Substitutions in a nanobody designed against excinuclease ABC subunit C

The target was excinuclease ABC subunit C from Bacteroidota, possibly a single domain of it.

Target sequence: MFSTYIIYSQTADKYYVGSSSNPEDRLKKHRNKNKGFTNQASDWEFVFQKSFEDKSHALSYEREIKSWKSRKKIEKLIVESAKISG

Starting nanobody, numbered sequentially along the chain: QVQLQESGGGLVQAGGSLRLSCAASGSVSNIILLTWYRQAPGKQREWVATMVNERISDYASSVEGRFTLSRDNAKNTVYLQMNSLKPEDTAVYYCNLLRNLRNYWGQGTQVTVSS

Structure prediction before any mutation:
């Protein structure tokens, strides 16, 4: 199982999109201010996850979301996911 | 571990107002993604409103313009202000917090709107 995920930092006021077979482990690394985009903050929290049976679909979905280059579309995705989860 | 407690429900006449609270306690200090749902007798639970971070709120069409989300960060609490209430709003209202890929639910608060 691979997941595409989105995390948000209130301190940075930014979203980050990634994919992993172990999103919780990746979150720990993001919070530790390792190198890369998420080094800006340590208060990252999940706001979205979608699981796939294979890695290539998760990576493809990650690339699609990143290609939007649109905070508004990311936020719409997050709200729509909450509607369905109810 | 996170615990949620809803409050502010009650009996009100149509046209009235209530403010629901969802207070978060435990090992979390920030509310990022919080959603209100409601469930009327004999119906499925339905989405009411969602708050993402401090700026994004969205509402079901049946409540838009009448219900408003707000938050008090010092109290780790999200409010649902419900105005112009209708009998159709009668339900148990639940809040849900997504944290660390887990959904936390409150016990619910009853809202009853009499005609």
């Amino acid at each position: 199982m691979f997941s595409t995920y989105i995390i948000y930092s209130q301190t940075a006021d930014k979203y980050y999109v990634g994919s992993s077979s172990n999103p919780e482990d990746r979150l720990k690394k993001h919070r530790n201010k390792n190198k890369g985009f998420t080094n800006q903050a340590s208060d990252w929290e999940f706001v979205f996850q979608k699981s796939f049976e294979d890695k290539s679909h998760a990576l493809s979905y990650e690339r699609e979301i990143k290609s939007w280059k649109s905070r508004k579309k990311i936020e719409k995705l997050i709200v729509e996911s909450a509607k369905i989860s109810g | 571990q996170v615990q949620l407690q809803e409050s502010g429900g009650g009996l009100v006449q149509a046209g009235g107002s209530l403010r629901l609270s969802c207070a978060a306690s435990g090992s979390v200090s920030n509310i990022i993604l919080l959603t209100w749902y409601r469930q009327a007798p004999g119906k499925q639970r339905e989405w009411v409103a969602t708050m993402v971070n401090e700026r994004i709120s969205d509402y079901a069409s049946s409540v838009e313009g009448r219900f408003t989300l707000s938050r008090d960060n010092a109290k780790n609490t999200v409010y649902l202000q419900m105005n112009s209430l209708k009998p159709e709003d009668t339900a148990v209202y639940y809040c849900n917090l997504l944290r660390n890929l887990r959904n936390y639910w409150g016990q619910g608060t009853q809202v009853t709107v009499s005609s």

All structures and binding effects described here were computed, and none was measured.

The first candidate, R55H/L101A, was predicted to bind on par with the starting design. In the binder's CDR2, R55 had formed a salt bridge with target D13 while lying near the like-charged target R71, whereas histidine made no steady contact. In CDR3, alanine kept the packing of L101 on target F46 but lost target Q49. Binder R102 gained a salt bridge with target E24, which may have offset these losses.

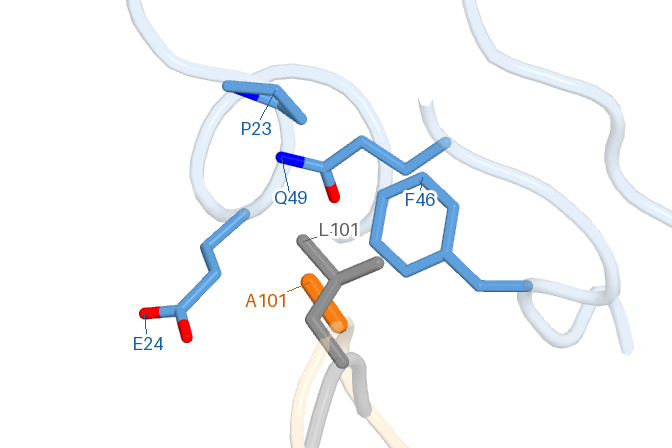
L101A is shown with target P23, E24, F46 and Q49, with the old side chain in gray, the new one in orange and target residues in blue. Throughout, dashed lines are the polar contacts of just the one model drawn; the text goes by what most predictions agree on, which may be fewer bonds.

For R99L, computed affinity was similar to that of the running best. Leucine could not keep this CDR3 position's salt bridge with target E45 and only grazed the glutamate, which gained a hydrogen bond from binder S29. The ion pair appeared dispensable.

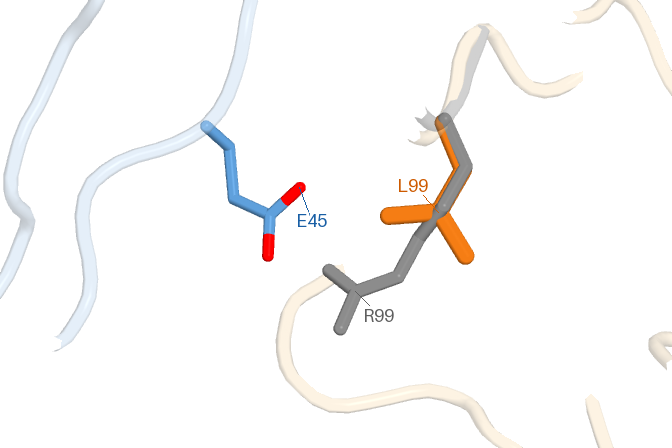
R99L is shown with target E45.

V52I raised predicted binding and became the running best. In CDR2, valine had packed on target I78, and isoleucine, longer by one carbon, also reached E75 and V79 of the same helix. Fuller coverage of this largely hydrophobic surface probably outweighed the loss of binder N53's hydrogen bond to target Y15 and binder D58's salt bridge with target K83.

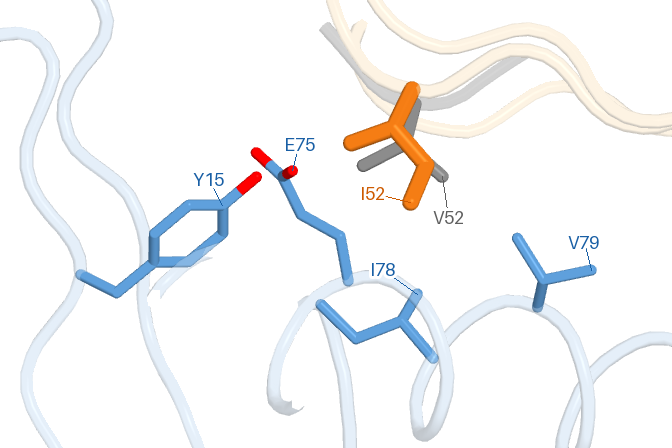
V52I is shown with target Y15, E75, I78 and V79.

Binding was next modelled for N30T/I32V, which neither helped nor hurt. Both CDR1 positions kept their roles: threonine, like asparagine, only brushed target Q10, and the smaller valine still packed on target Y8 and E45.

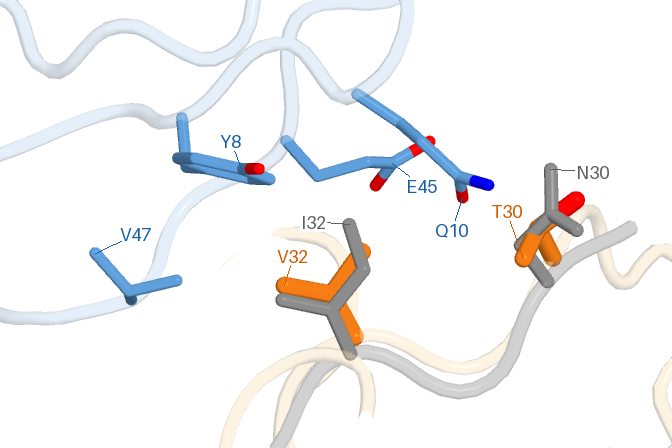
N30T/I32V is shown with target Y8, Q10, E45 and V47.

The T50Y/L101I variant was expected to bind more weakly than the running best. Binder T50, in CDR2, had rested on target V79. Tyrosine added target E75 and K76, while binder I101 packed along target F46, V47 and F48 and formed a backbone hydrogen bond with F46. However, the pose shifted, and binder L33 lost its packing on target V47 and I78. The new contacts seemed a poor exchange for that hydrophobic anchor, although neither substitution was tested alone.

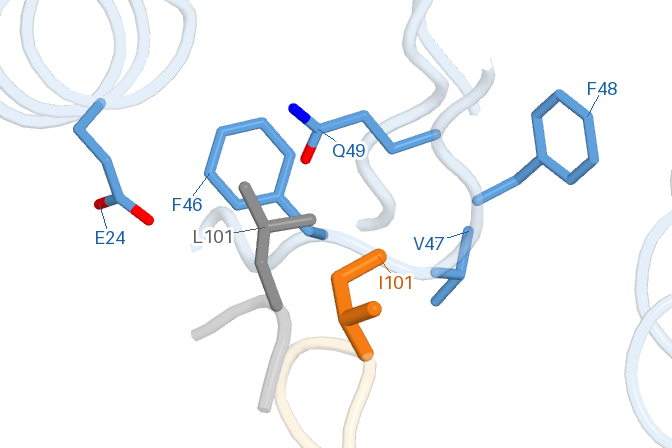
L101I is shown with target E24, F46, V47, F48 and Q49.

Predicted affinity for T50V/L101I was lower than for the running best. Binder V50 touched target A82 as well as V79, and I101 added target P23 and E24 to F46 and Q49. Meanwhile, binder I52 lost target E75, and binder R99 approached the like-charged target R31. The contacts did not clearly explain the decline. L101I was common to both weaker candidates, but each also replaced T50.

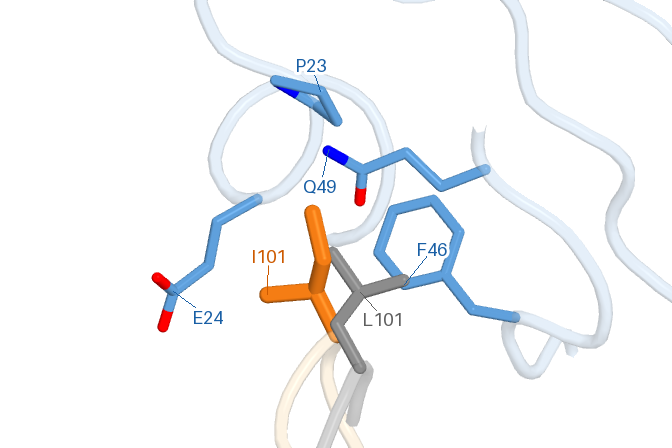
L101I is shown with target P23, E24, F46 and Q49.

L98F strengthened modelled binding and was carried forward alongside V52I. Leucine at this CDR3 position had packed on target V47, and phenylalanine also reached the neighbouring F46. The broad ring plausibly covered more of this hydrophobic strand. Binder N30 also gained a hydrogen bond to target Q10.

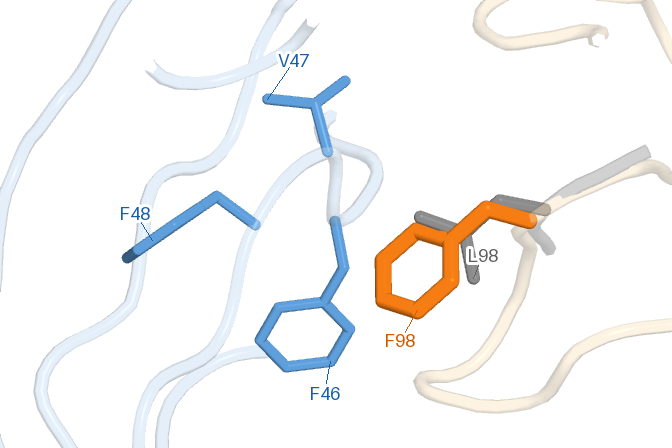
L98F is shown with target F46, V47 and F48.

Evaluation of I32L/I52L indicated neither a gain nor a loss in predicted binding. Binder L32 extended from target Y8 to E45 and V47, and L52 added target V47 and V79 to E75 and I78. Rearranging aliphatic side chains of the same size thus widened contact without evident benefit.

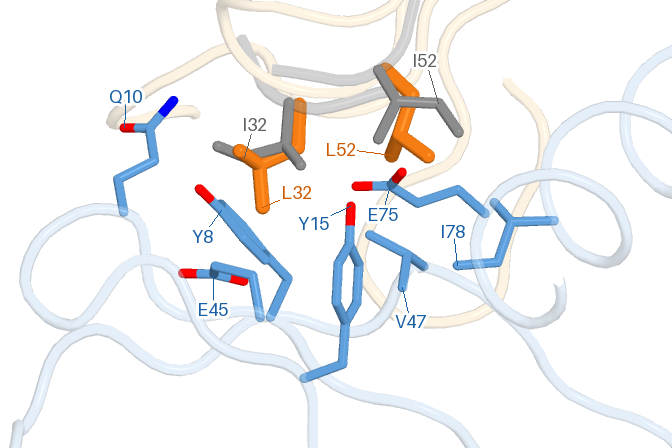
I32L/I52L is shown with target Y8, Y15, E45, V47, E75 and I78.

The R99H variant was expected to match the running best in binding. Histidine gave up the salt bridge and scarcely met target E45. As with leucine, the loss carried no apparent cost, perhaps because exposed ion pairs compete with water.

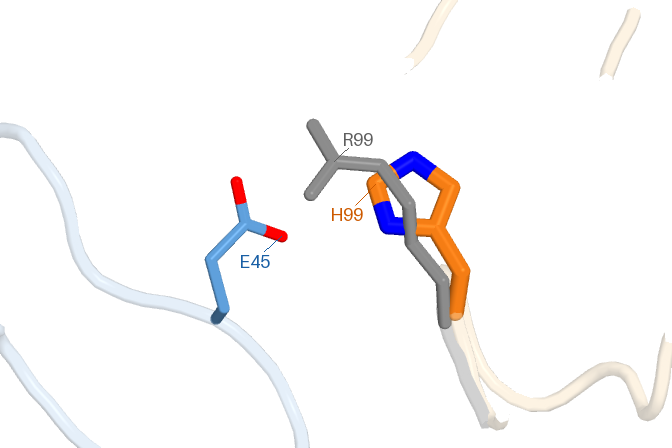
R99H is shown with target E45.

For R99Y, computed affinity was again similar. Tyrosine made only marginal contact with target E45 in place of the salt bridge, and binder S29 hydrogen-bonded to that glutamate. Aliphatic, polar and aromatic residues had therefore all been tolerated here.

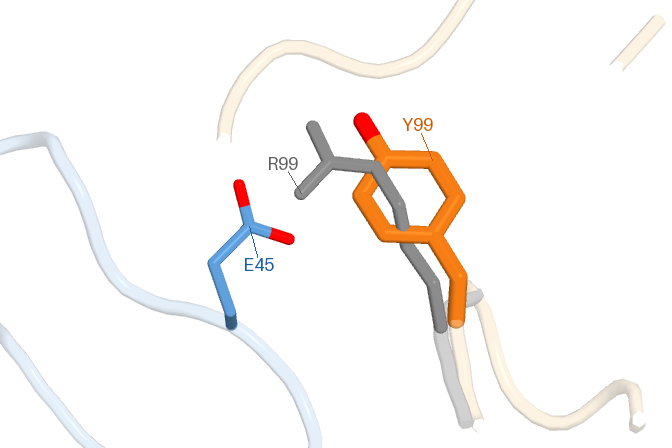
R99Y is shown with target E45.

R55K kept predicted binding steady. Lysine preserved the salt bridge with target D13 and no longer lay close to target R71. Relieving this like-charge approach brought no clear advantage, suggesting that it had been a minor liability.

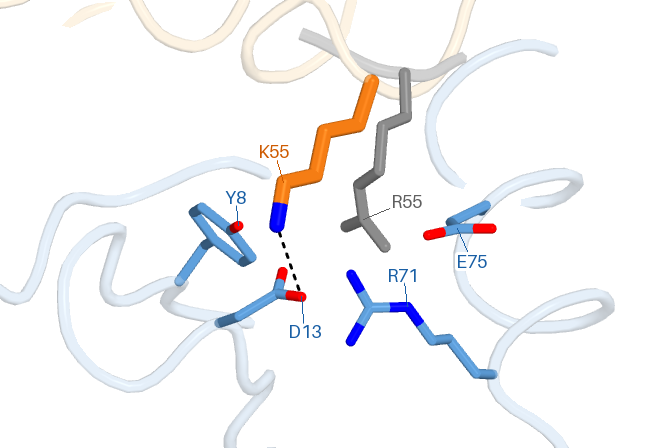
R55K is shown with target Y8, D13, R71 and E75.

Binding was modelled for I32L alone, which neither helped nor hurt. Leucine retained target Y8 and again added E45 and V47. Together with the earlier valine, this suggested that the site accepted modest aliphatic side chains with little regard to their shape.

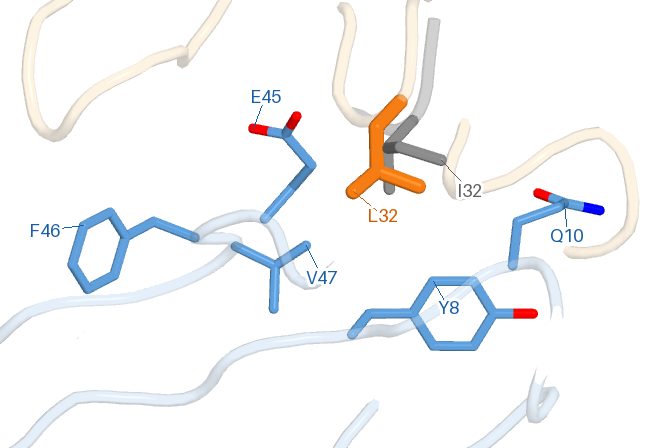
I32L is shown with target Y8, Q10, E45, F46 and V47.

The I52L/I56V variant was predicted to bind about as well as the running best. Binder L52 held target E75 and I78 and added V79, while the shorter V56, also in CDR2, still packed on E75. Both conservative changes left the target helix covered, and binder D58 regained its salt bridge with target K83 to no obvious effect.

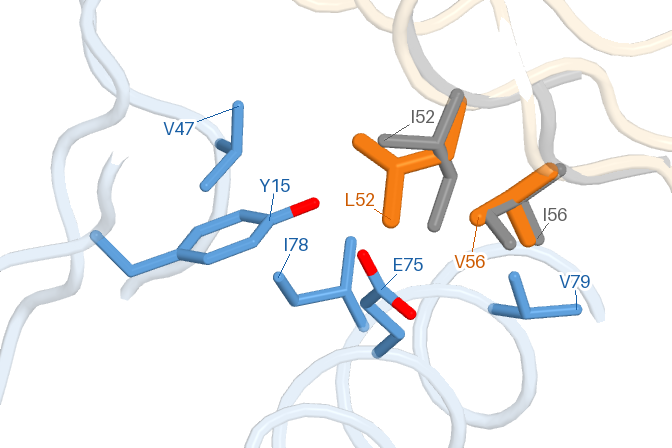
I52L/I56V is shown with target Y15, V47, E75, I78 and V79.

For I52V/D58Y, modelled affinity was comparable to that of the running best. Binder V52 kept target E75 and I78, and tyrosine at CDR2 position 58 added target K76 to the aspartate's contact with V79. Since isoleucine had earlier outperformed valine, the tyrosine may have compensated for the reversion, or position 52 may have mattered less once F98 was present.

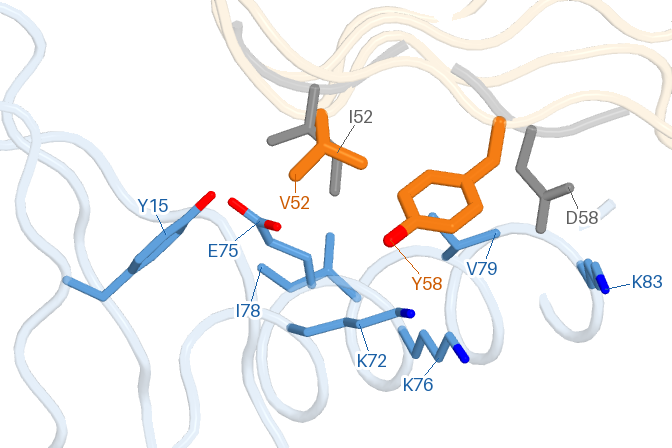
I52V/D58Y is shown with target K76, E75, I78 and V79.

I32Y/N53F lowered predicted binding. Binder I32 had packed on target Y8, but tyrosine made no lasting contact, and binder N30 lost its hydrogen bond to target Q10. In CDR2, F53 kept the asparagine's contact with Y8 and added target V47. Two large rings may have been too bulky for the surface around Y8, though their effects could not be separated.

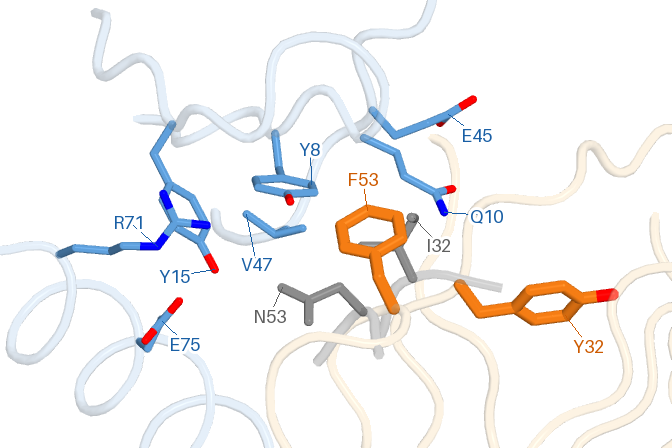
I32Y/N53F is shown with target Y8, Q10, Y15, E45 and V47.

Binding was computed for N53G/R99H, which helped, and both substitutions were retained. Glycine only grazed target Y8, where asparagine had packed, and histidine again gave up the salt bridge with target E45. Nearby, binder I52 gained packing on target Y15, and binder E54 gained a backbone hydrogen bond to target Q10. Framework R45 of the binder also hydrogen-bonded to the backbone of target G86. Because R99H alone had been neutral, N53G was the likelier cause, perhaps because a small, flexible residue let CDR2 settle closer.

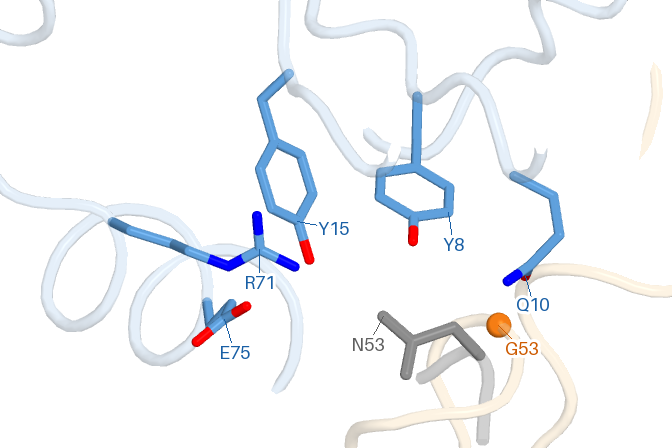
N53G is shown with target Y8, Q10, Y15, R71 and E75.

The best design overall carried V52I/N53G/L98F/R99H. Its predicted binding was far better than that of the starting design, and its interface was modelled with confidence.

Final sequence: QVQLQESGGGLVQAGGSLRLSCAASGSVSNIILLTWYRQAPGKQREWVATMIGERISDYASSVEGRFTLSRDNAKNTVYLQMNSLKPEDTAVYYCNLFHNLRNYWGQGTQVTVSS

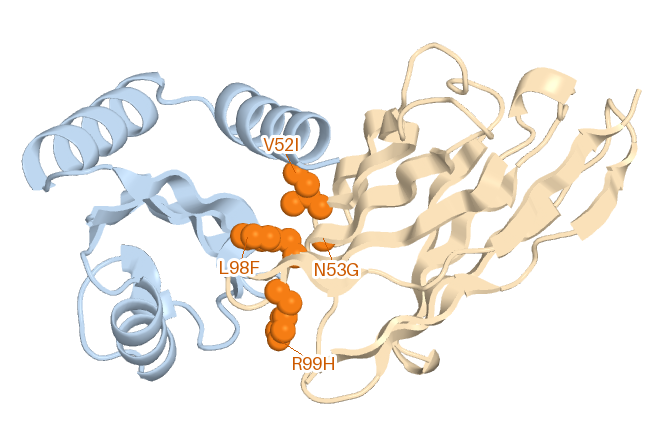
The final complex is shown with the target in pale blue, the binder in pale orange and the side chains that differ from the start as orange spheres.

Taken together, the predictions favored hydrophobic coverage of two target surfaces. The strand from F46 to F48 suited an aromatic residue at binder position 98, flanked by L33 and L101. The helix bearing E75, I78 and V79 suited an aliphatic residue at binder position 52, where isoleucine improved on valine and leucine was tolerated in paired substitutions. Binder T50, I56, D58 and the framework residues Y37 and W47 completed the contact along that helix. Near target Y8, the predictions favored a modest aliphatic side chain at binder position 32 and glycine at 53.

Charge seemed less important, since the salt bridges from binder positions 55 and 99 could be lost without a predicted penalty. The changes to avoid were aromatic residues at both 32 and 53, and replacement of T50 together with L101I. Additional contacts alone did not reliably improve predicted binding, particularly when existing hydrophobic packing was lost.